The target is a GyrI-like domain-containing protein from Bacillaceae.

Target sequence: MTHLKYEIKQIPAYRAMGLRGDISFQHIEAIADLIHTSITRVDELQYVVNKEVRLGLSYHLRPDGFTYYSVYEVQKSQPLLEGMVDIHVPEMTYFVTSHQGGSVEATYQQIMEWFKESEYIPLREEGITYFDELPIKHDIHHRTSNPNDPHFEIRIPITKP

Starting minibinder sequence: SKEEEIKRLLTRIRIGAYSIISKVNKLLYMKLSDEDKKKKIDSIEEDIEFIKVKIEEIKKLLQ

The two are predicted to dock like this:
């Protein structure tokens, strides 16, 4: 059995800008077009922190899909560009691990096994109904990652009950 | 304390319940092969067993 490598990390609040989509499970393939468009437009962001690092932020707010942001961290001075959305990610504590090839589903299964015995639980914001056991998933993608065998960091917001 | 341990166990049961709900929604709305559907049903059964174990732990503490 391979042990999941992880860390618990407090990450300061940040601002990000890019595209938002309401992704349906019936049409999950639509996410690729959203990602492609956000990548194509990254050079428009004059105050981007790192053009090589794309954030895929998933919020499981509906039973038949999820809200997805394909965005880049920006400095406070970045104006909101036409056709883009602005997101503020608050300071949070995260369970941090990585997907390092193979099945993404298998990686998430290992993450859930960790949570089942942990002192930590995935964060659920008050007053919001979520439809997944991991309500919020933040994926960190580097431009150099191989799309046919992707490697990316996974950040799950957490709290102690 | 006993009360704190029960709260922790109930929190884990709730995580299991959310997991079942998530898998049911994917079975309802996602385009899946029969093989993948069978795998998700098996995974729901694993969640049920996890919950049963936590319930038994609570019952032991309440004896």
């Amino acid at each position: 059995m391979t042990h999941l490598k992880y860390e618990i990390k407090q990450i300061p609040a940040y601002r990000a800008m890019g595209l938002r989509g309401d992704i349906s499970f019936q049409h999950i393939e639509a996410i690729a077009d959203l990602i492609h468009t956000s990548i194509t437009r990254v050079d428009e962001l004059q105050y981007v922190v790192n053009k090589e690092v794309r954030l895929g932020l998933s919020y499981h707010l509906r039973p038949d899909g999820f809200t997805y942001y394909s965005v880049y961290e920006v400095q406070k001075s970045q104006p909101l560009l036409e056709g883009m959305v602005d997101i503020h990610v608050p300071e949070m504590t995260y369970f941090v691990t990585s997907h390092q090839g193979g099945s993404v589903e298998a990686t998430y299964q290992q993450i859930m096994e960790w949570f089942k015995e942990s002192e930590y639980i995935p964060l659920r914001e008050e007053g919001i109904t979520y439809f997944d056991e991991l309500p919020i998933k933040h994926d960190i993608h580097h431009r150099t990652s191989n799309p046919n065998d992707p490697h990316f960091e996974i950040r799950i917001p957490i709290t102690k009950p | 304390s006993k009360e704190e341990e029960i709260k922790r166990l109930l929190t884990r049961i709730r995580i299991g319940a959310y997991s079942i709900i998530s898998k049911v929604n994917k079975l309802l709305y996602m385009k899946l092969s029969d093989e993948d559907k069978k795998k998700k049903i098996d995974s729901i059964e694993e969640d049920i067993e996890f919950i049963k174990v936590k319930i038994e732990e609570i019952k032991k503490l309440l004896q």

All structures and binding effects described here are computed predictions, not measurements.

Binder Arg12 and Tyr18 lie in the first helix, Phe50 in the second. Arg12 hydrogen-bonds to the backbone of target Lys116, Glu117 and Ser118, Tyr18 rests against target Arg124 and Glu133, and Phe50 against target Lys116. Is R12F+Y18I+F50L expected to be affinity-enhancing or affinity-reducing?

Result: Expected to be reducing. Phe12 meets target Ile121, Ile18 shifts to target Asp132, and Leu50 only grazes Lys116. Phenylalanine's side chain cannot replace arginine's hydrogen bonds, which may contribute.

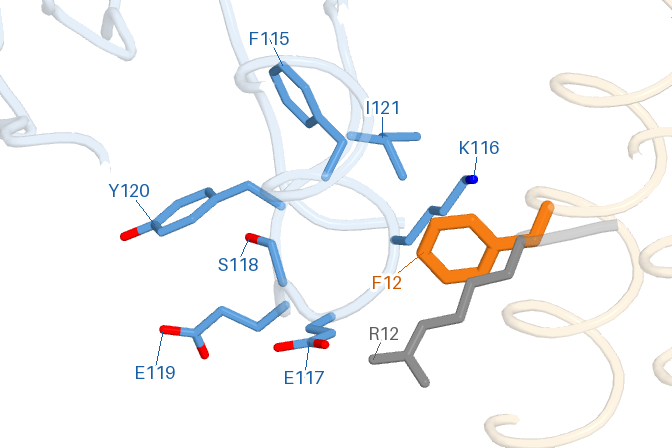
R12F near target Lys116, Glu117, Ser118 and Ile121, with the old side chain gray, the new one orange and target residues blue. Dashes in these pictures mark polar contacts in a single prediction; the text counts only contacts that most of the models share.

Binder Lys26, late in the first helix, touches target Phe25 and forms a salt bridge with Asp132, while binder Lys54, in the second, pairs with target Glu117. Would Y18Q+K26N+K54I be expected to raise or lower binding?

Result: Lower it sharply, most likely. Gln18 keeps only the contact with target Glu133, and neutral Asn26 and Ile54 give up both salt bridges, a plausible cause.

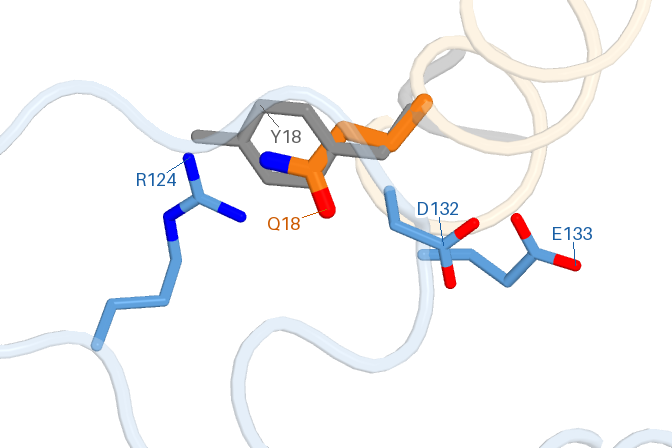
Y18Q beside target Arg124, Asp132 and Glu133.

Binder Tyr29 ends the first helix against target Phe25, Pro63 and Asp64, and Met30, in the following loop, also touches Phe25. Does predicted binding get worse or better with R12K+Y29R+M30I?

Result: Much worse, most likely. The binder cannot be placed reliably, so contacts offer no explanation. Losing Tyr29's ring is one possibility.

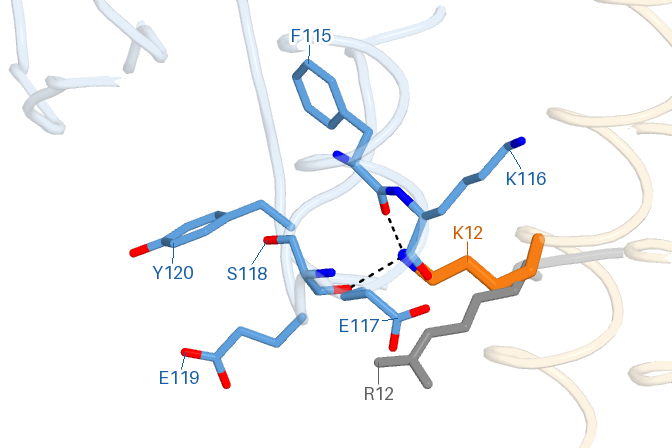
R12K by the target stretch from Phe115 to Tyr120.

In the binder's first helix, Thr11 touches target Ile121 and Pro161, and Ser22 hydrogen-bonds to target Asp132 and Glu133. Binder loop residue Lys31 bonds to the backbone of target Gln26. Is T11I+S22I+K31L predicted to strengthen or weaken binding?

Result: Predicted to weaken it greatly. Ile11 keeps its neighbors, Leu31 disengages, and Ile22 presses against target Phe131 and Asp132. Binder Lys26 and Lys40 lose their salt bridges, perhaps because bulk at 22 displaces the helices.

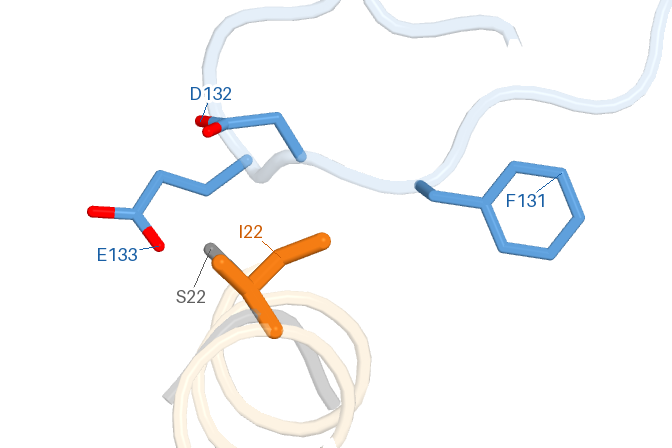
S22I beside target Phe131, Asp132 and Glu133.

Binder Lys26 and Met30 share target Phe25, while binder Phe50 leans on target Lys116. Is K26R+M30F+F50A expected to enhance or reduce affinity?

Result: Expected to reduce it greatly. No dependable binding arrangement emerges, leaving the cause unresolved.

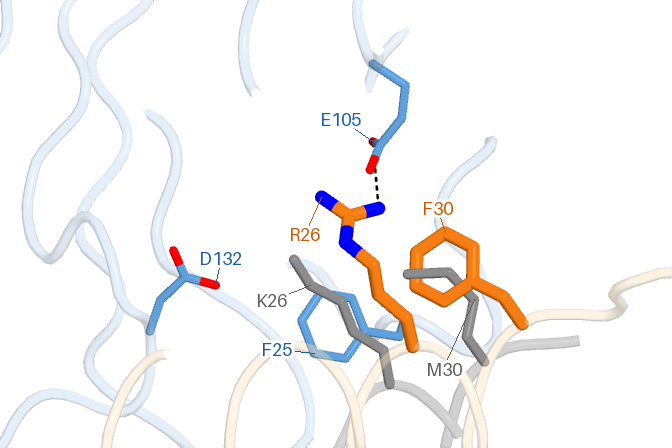
K26R and M30F with target Phe25, Glu105 and Asp132.

Binder Thr11, Arg12 and Tyr18 contact the target around Ile121, Ser118 and Arg124, respectively. Would T11A+R12K+Y18G be expected to raise or lower binding?

Result: Neither; predicted binding is about unchanged. Ala11 retains threonine's contacts, and Lys12 hydrogen-bonds to the backbone of target Phe115 and Ser118. Gly18 makes little contact, so that ring seems dispensable in this combination. The starting design remains the parent sequence.

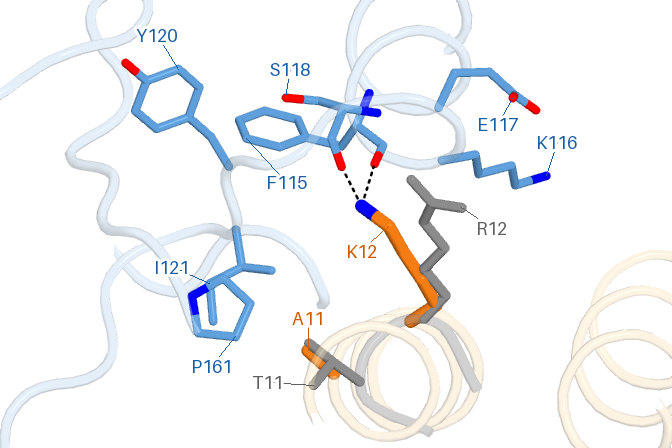
R12K and T11A near target Phe115, Ser118, Ile121 and Pro161.

Binder Arg12 bonds to the target backbone, Ser19 in the same helix skims target Glu133, and Ser22 bonds to target Asp132 and Glu133. Does predicted binding get worse or better with R12K+S19D+S22A?

Result: Better, most likely, and all three mutations enter the parent sequence. Lys12 again bonds to target Phe115 and Ser118. Asp19 pairs with target Lys116, though it lies near like-charged Glu133. Ala22 nestles against both target acids, and binder Lys26 gains a salt bridge to Glu133. The added charge pairs may help, but no mutation is isolated.

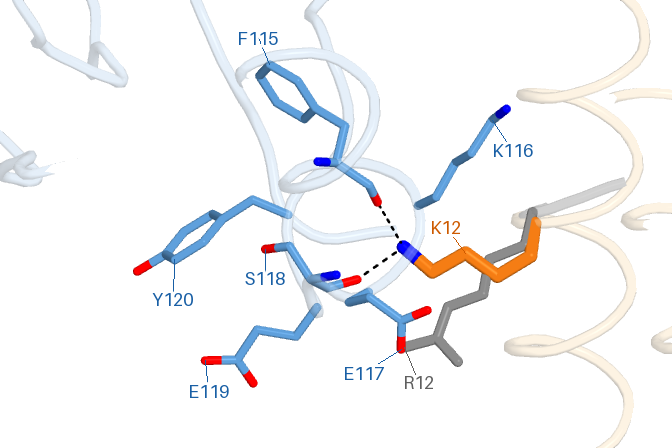
R12K beside target Phe115, Lys116, Glu117 and Ser118.

In the new parent sequence, Thr11 touches target Pro161, Asp19 sits between target Lys116 and Glu133, and Lys26 pairs with target Asp132 and Glu133. Is T11A+D19G+K26R predicted to strengthen or weaken binding?

Result: Predicted to strengthen it, so these mutations are carried forward too. Ala11 keeps its contact. Arg26 holds target Phe25 and Asp132, despite nearby Lys137, and binder Lys23 now pairs with Glu133. Gly19 gives up a salt bridge but removes an acid beside Glu133, possibly a worthwhile trade.

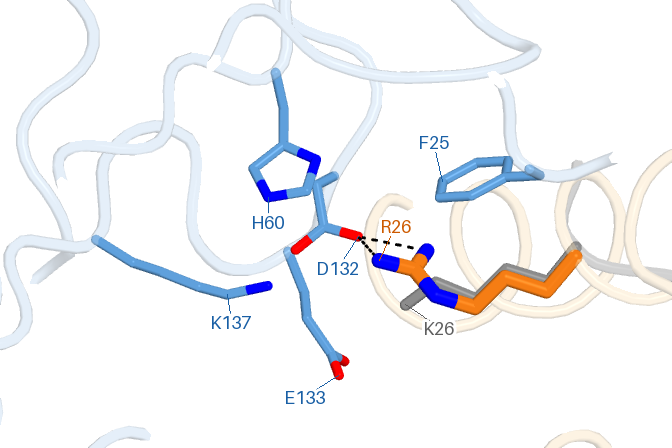
K26R among target Phe25, His60, Asp132, Glu133 and Lys137.

Early in the binder's first helix, Lys7 brushes target Pro161, Ala11 rests on it, and Lys12 bonds to the target backbone. Is K7T+A11D+K12L expected to enhance or reduce affinity?

Result: Expected to reduce it. Thr7 falls away, Leu12 touches target Lys116 without hydrogen bonding, and Asp11 puts charge against nonpolar target Ile121 and Pro161. Either of the last two could be costly.

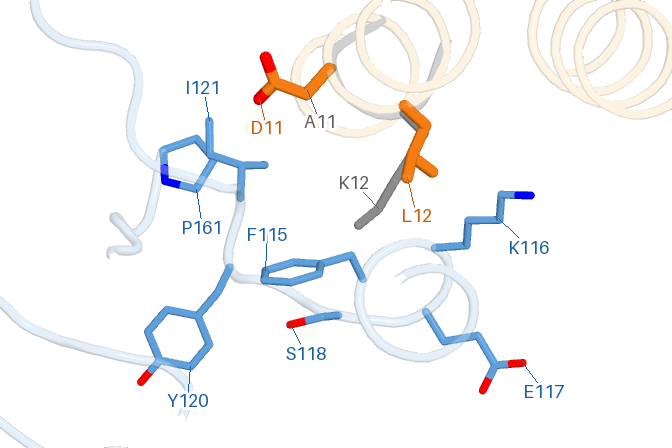
K12L and A11D near target Lys116, Ser118, Ile121 and Pro161.

Binder Lys12 bonds to target Phe115 and Ser118, Tyr18 lies against target Arg124 and Glu133, and first-helix Asn25 touches target Pro63. Would K12M+Y18F+N25S be expected to raise or lower binding?

Result: Lower it, most likely. Phe18 preserves its contacts, and Ser25 gains a hydrogen bond to the Pro63 backbone. Met12 loses lysine's backbone bonds, again suggesting that this position needs a donor.

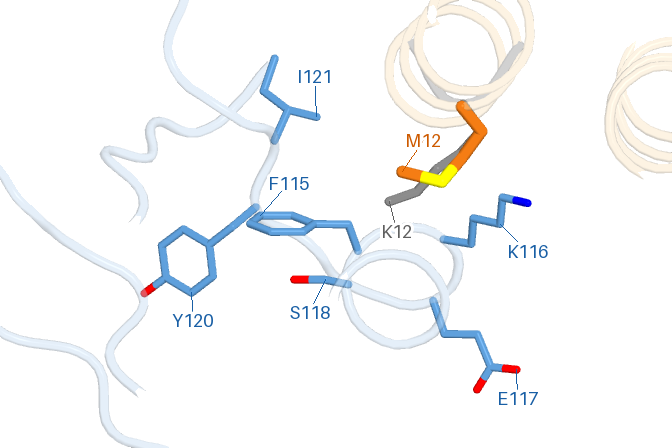
K12M beside target Phe115, Lys116 and Ser118.

Binder Lys7 and Ala11 face target Pro161, while Tyr29 covers target Phe25, Pro63 and Asp64. Does predicted binding get worse or better with K7E+A11K+Y29F?

Result: Worse, most likely. Phe29 keeps all of tyrosine's contacts, so suspicion falls on Glu7, which loses touch with the target, and Lys11, another charge against target Ile121 and Pro161.

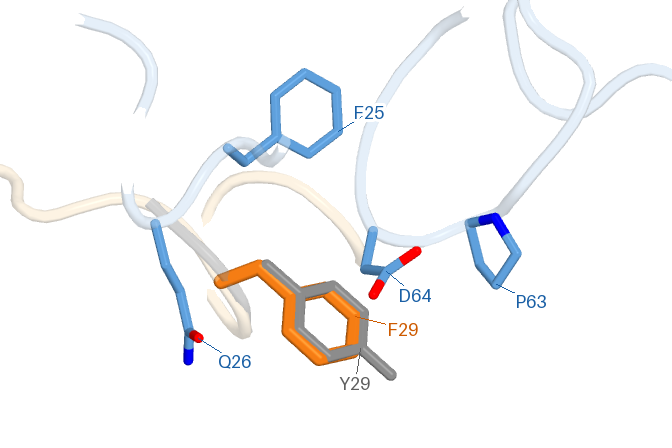
Y29F with target Phe25, Gln26, Pro63 and Asp64.

In the binder's first helix, Ile15 contacts target Ile121 and Pro122, and Lys23 pairs with target Glu133. In its second, Asp47 pairs with target Lys116 but lies near Glu133. Is I15Q+K23R+D47L predicted to strengthen or weaken binding?

Result: Neither; predicted binding stays about the same, and the parent sequence stands. Gln15 keeps Pro122 and bonds to the Glu133 backbone, while Arg23 preserves its salt bridge. Leu47 sheds both an attraction and a repulsion, which may cancel.

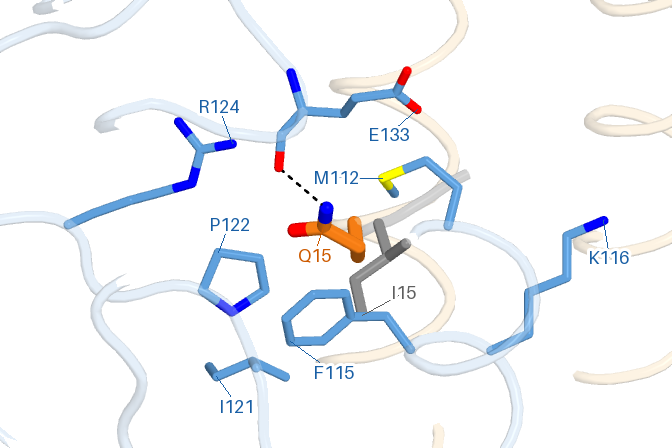
I15Q among target Met112, Phe115, Ile121, Pro122 and Glu133.

Binder Tyr18 meets target Arg124 and Glu133, Tyr29 covers the patch around target Phe25, and Asp47 pairs with target Lys116. Is Y18W+Y29F+D47M expected to enhance or reduce affinity?

Result: Expected to do neither, so nothing is kept. Trp18 additionally reaches target Tyr130 and Phe131, Phe29 retains its contacts, and Met47 loses the salt bridge. Tyr29's hydroxyl appears unnecessary, although opposing effects could be hidden.

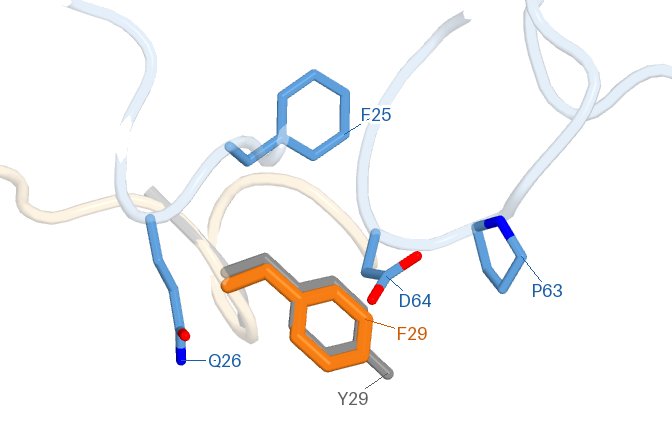
Y29F against target Phe25, Gln26, Pro63 and Asp64.

Binder Ile15 touches target Ile121 and Pro122, while Ala22 and Arg26 both engage target Asp132. Would I15V+A22S+R26K be expected to raise or lower binding?

Result: Lower it, most likely. Lys26 matches arginine's contacts, and Ser22 adds a hydrogen bond to Asp132. Shorter Val15 loses Pro122, and binder Lys12 slips off target Lys116, so looser packing may be responsible.

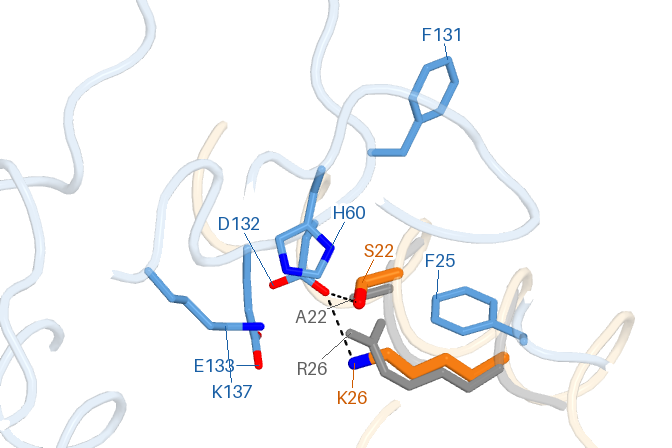
R26K and A22S near target Phe25, Asp132, Glu133 and Lys137.

Binder Gly19 skims target Glu133, Ala22 adjoins target Asp132, and Phe50 lies against target Lys116. Does predicted binding get worse or better with G19R+A22N+F50Q?

Result: Much worse, most likely. Arg19 reaches target Met112 and Glu133, and Asn22 bonds to Asp132 and Glu133. However, Gln50 scarcely reaches Lys116, and binder Lys23 and Asp47 lose their salt bridges. Larger residues at 19 and 22 may crowd out established interactions.

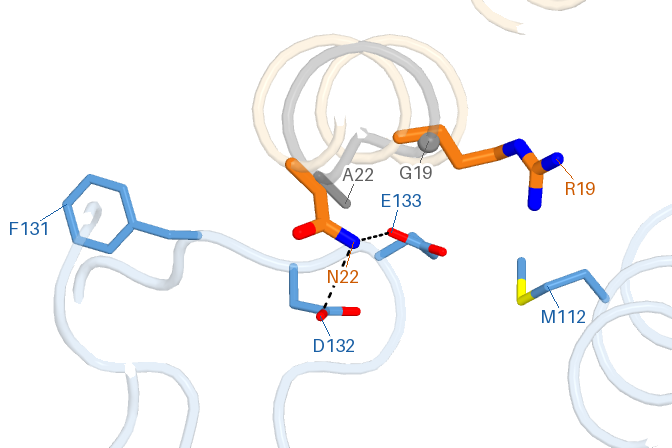
A22N and G19R by target Met112, Phe131, Asp132 and Glu133.

Binder Lys7 and Ile21, both in the first helix, only graze target Pro161 and Phe131, respectively, while Ile15 touches target Ile121 and Pro122. Is K7F+I15V+I21W predicted to strengthen or weaken binding?

Result: Predicted to weaken it greatly. Both new rings make firmer contact, but Val15 again loses Pro122, and binder Glu46 approaches like-charged target Glu113. These changes only partly explain so large a drop.

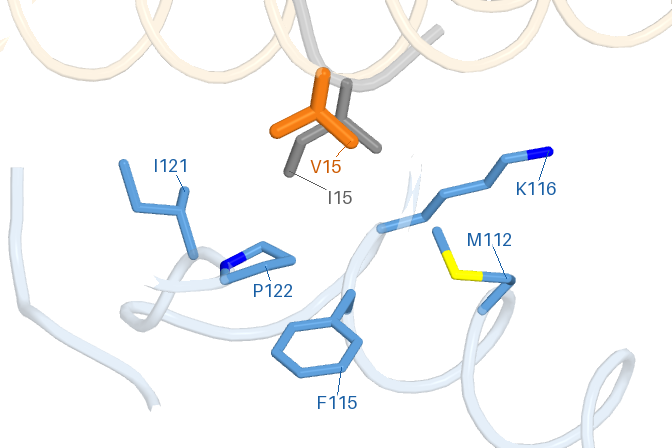
I15V among target Met112, Phe115, Lys116, Ile121 and Pro122.

Binder Lys7 lightly contacts target Pro161, Ile15 sits on target Ile121 and Pro122, and Leu28, late in the first helix, has no lasting target contact. Is K7R+I15L+L28Q expected to enhance or reduce affinity?

Result: Expected to enhance it, and the mutations are kept. Arg7 lies against Pro161 and hydrogen-bonds to its backbone. Leu15 exchanges Ile121 for target Met112, Phe115 and Lys116 while keeping Pro122, plausibly filling this largely nonpolar pocket better. Gln28 stays off the interface. Credit cannot be divided among the three.

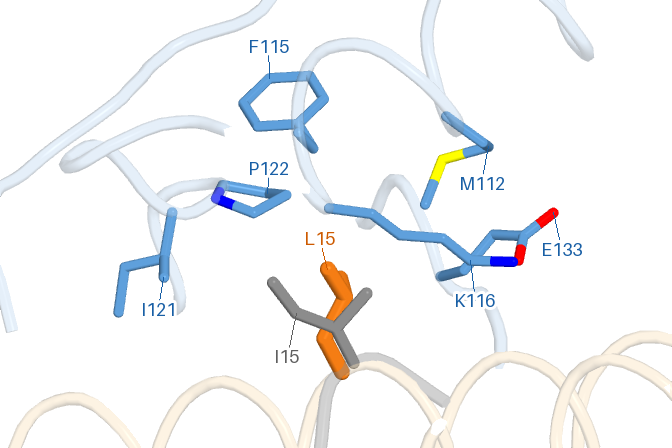
I15L among target Met112, Phe115, Lys116 and Pro122.

This variant is the best overall, with far better predicted binding than the start and a confidently modelled interface. It carries K7R+T11A+R12K+I15L+S19G+S22A+K26R+L28Q.

Final sequence: SKEEEIRRLLAKIRLGAYGIIAKVNRLQYMKLSDEDKKKKIDSIEEDIEFIKVKIEEIKKLLQ

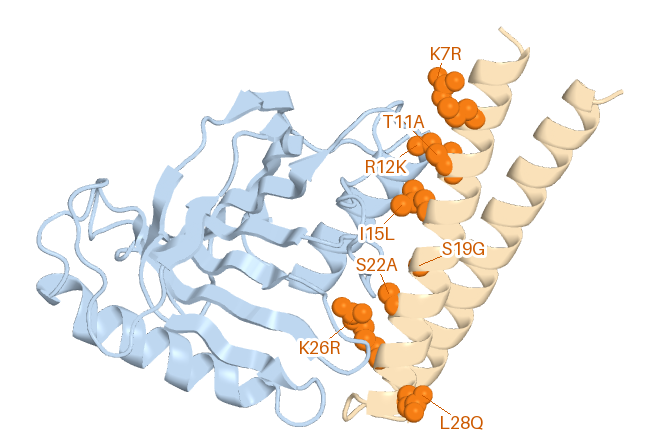
The final complex, with the target pale blue, the binder pale orange and side chains that differ from the start as orange spheres.

What does this target want from a binder? Although mutations were only tried in groups, the predictions favor a first helix with leucine at 15 for the pocket at target Met112, Phe115 and Pro122, and positively charged donors at 7 and 12 for exposed target backbone. They favor small residues at 11, 19 and 22, and basic ones at 23 and 26 facing target Glu133 and Asp132. The best design also retains an aromatic ring at 29 and Met30 against target Phe25, Phe50 against target Lys116, and Lys31 and Lys40 bonding to target Gln26 and Glu105. Binder positions 18 and 47 seem more tolerant. The predictions argue against charge at 11, nonpolar residues at 12, valine at 15, bulk at 22 and replacing the ring at 50.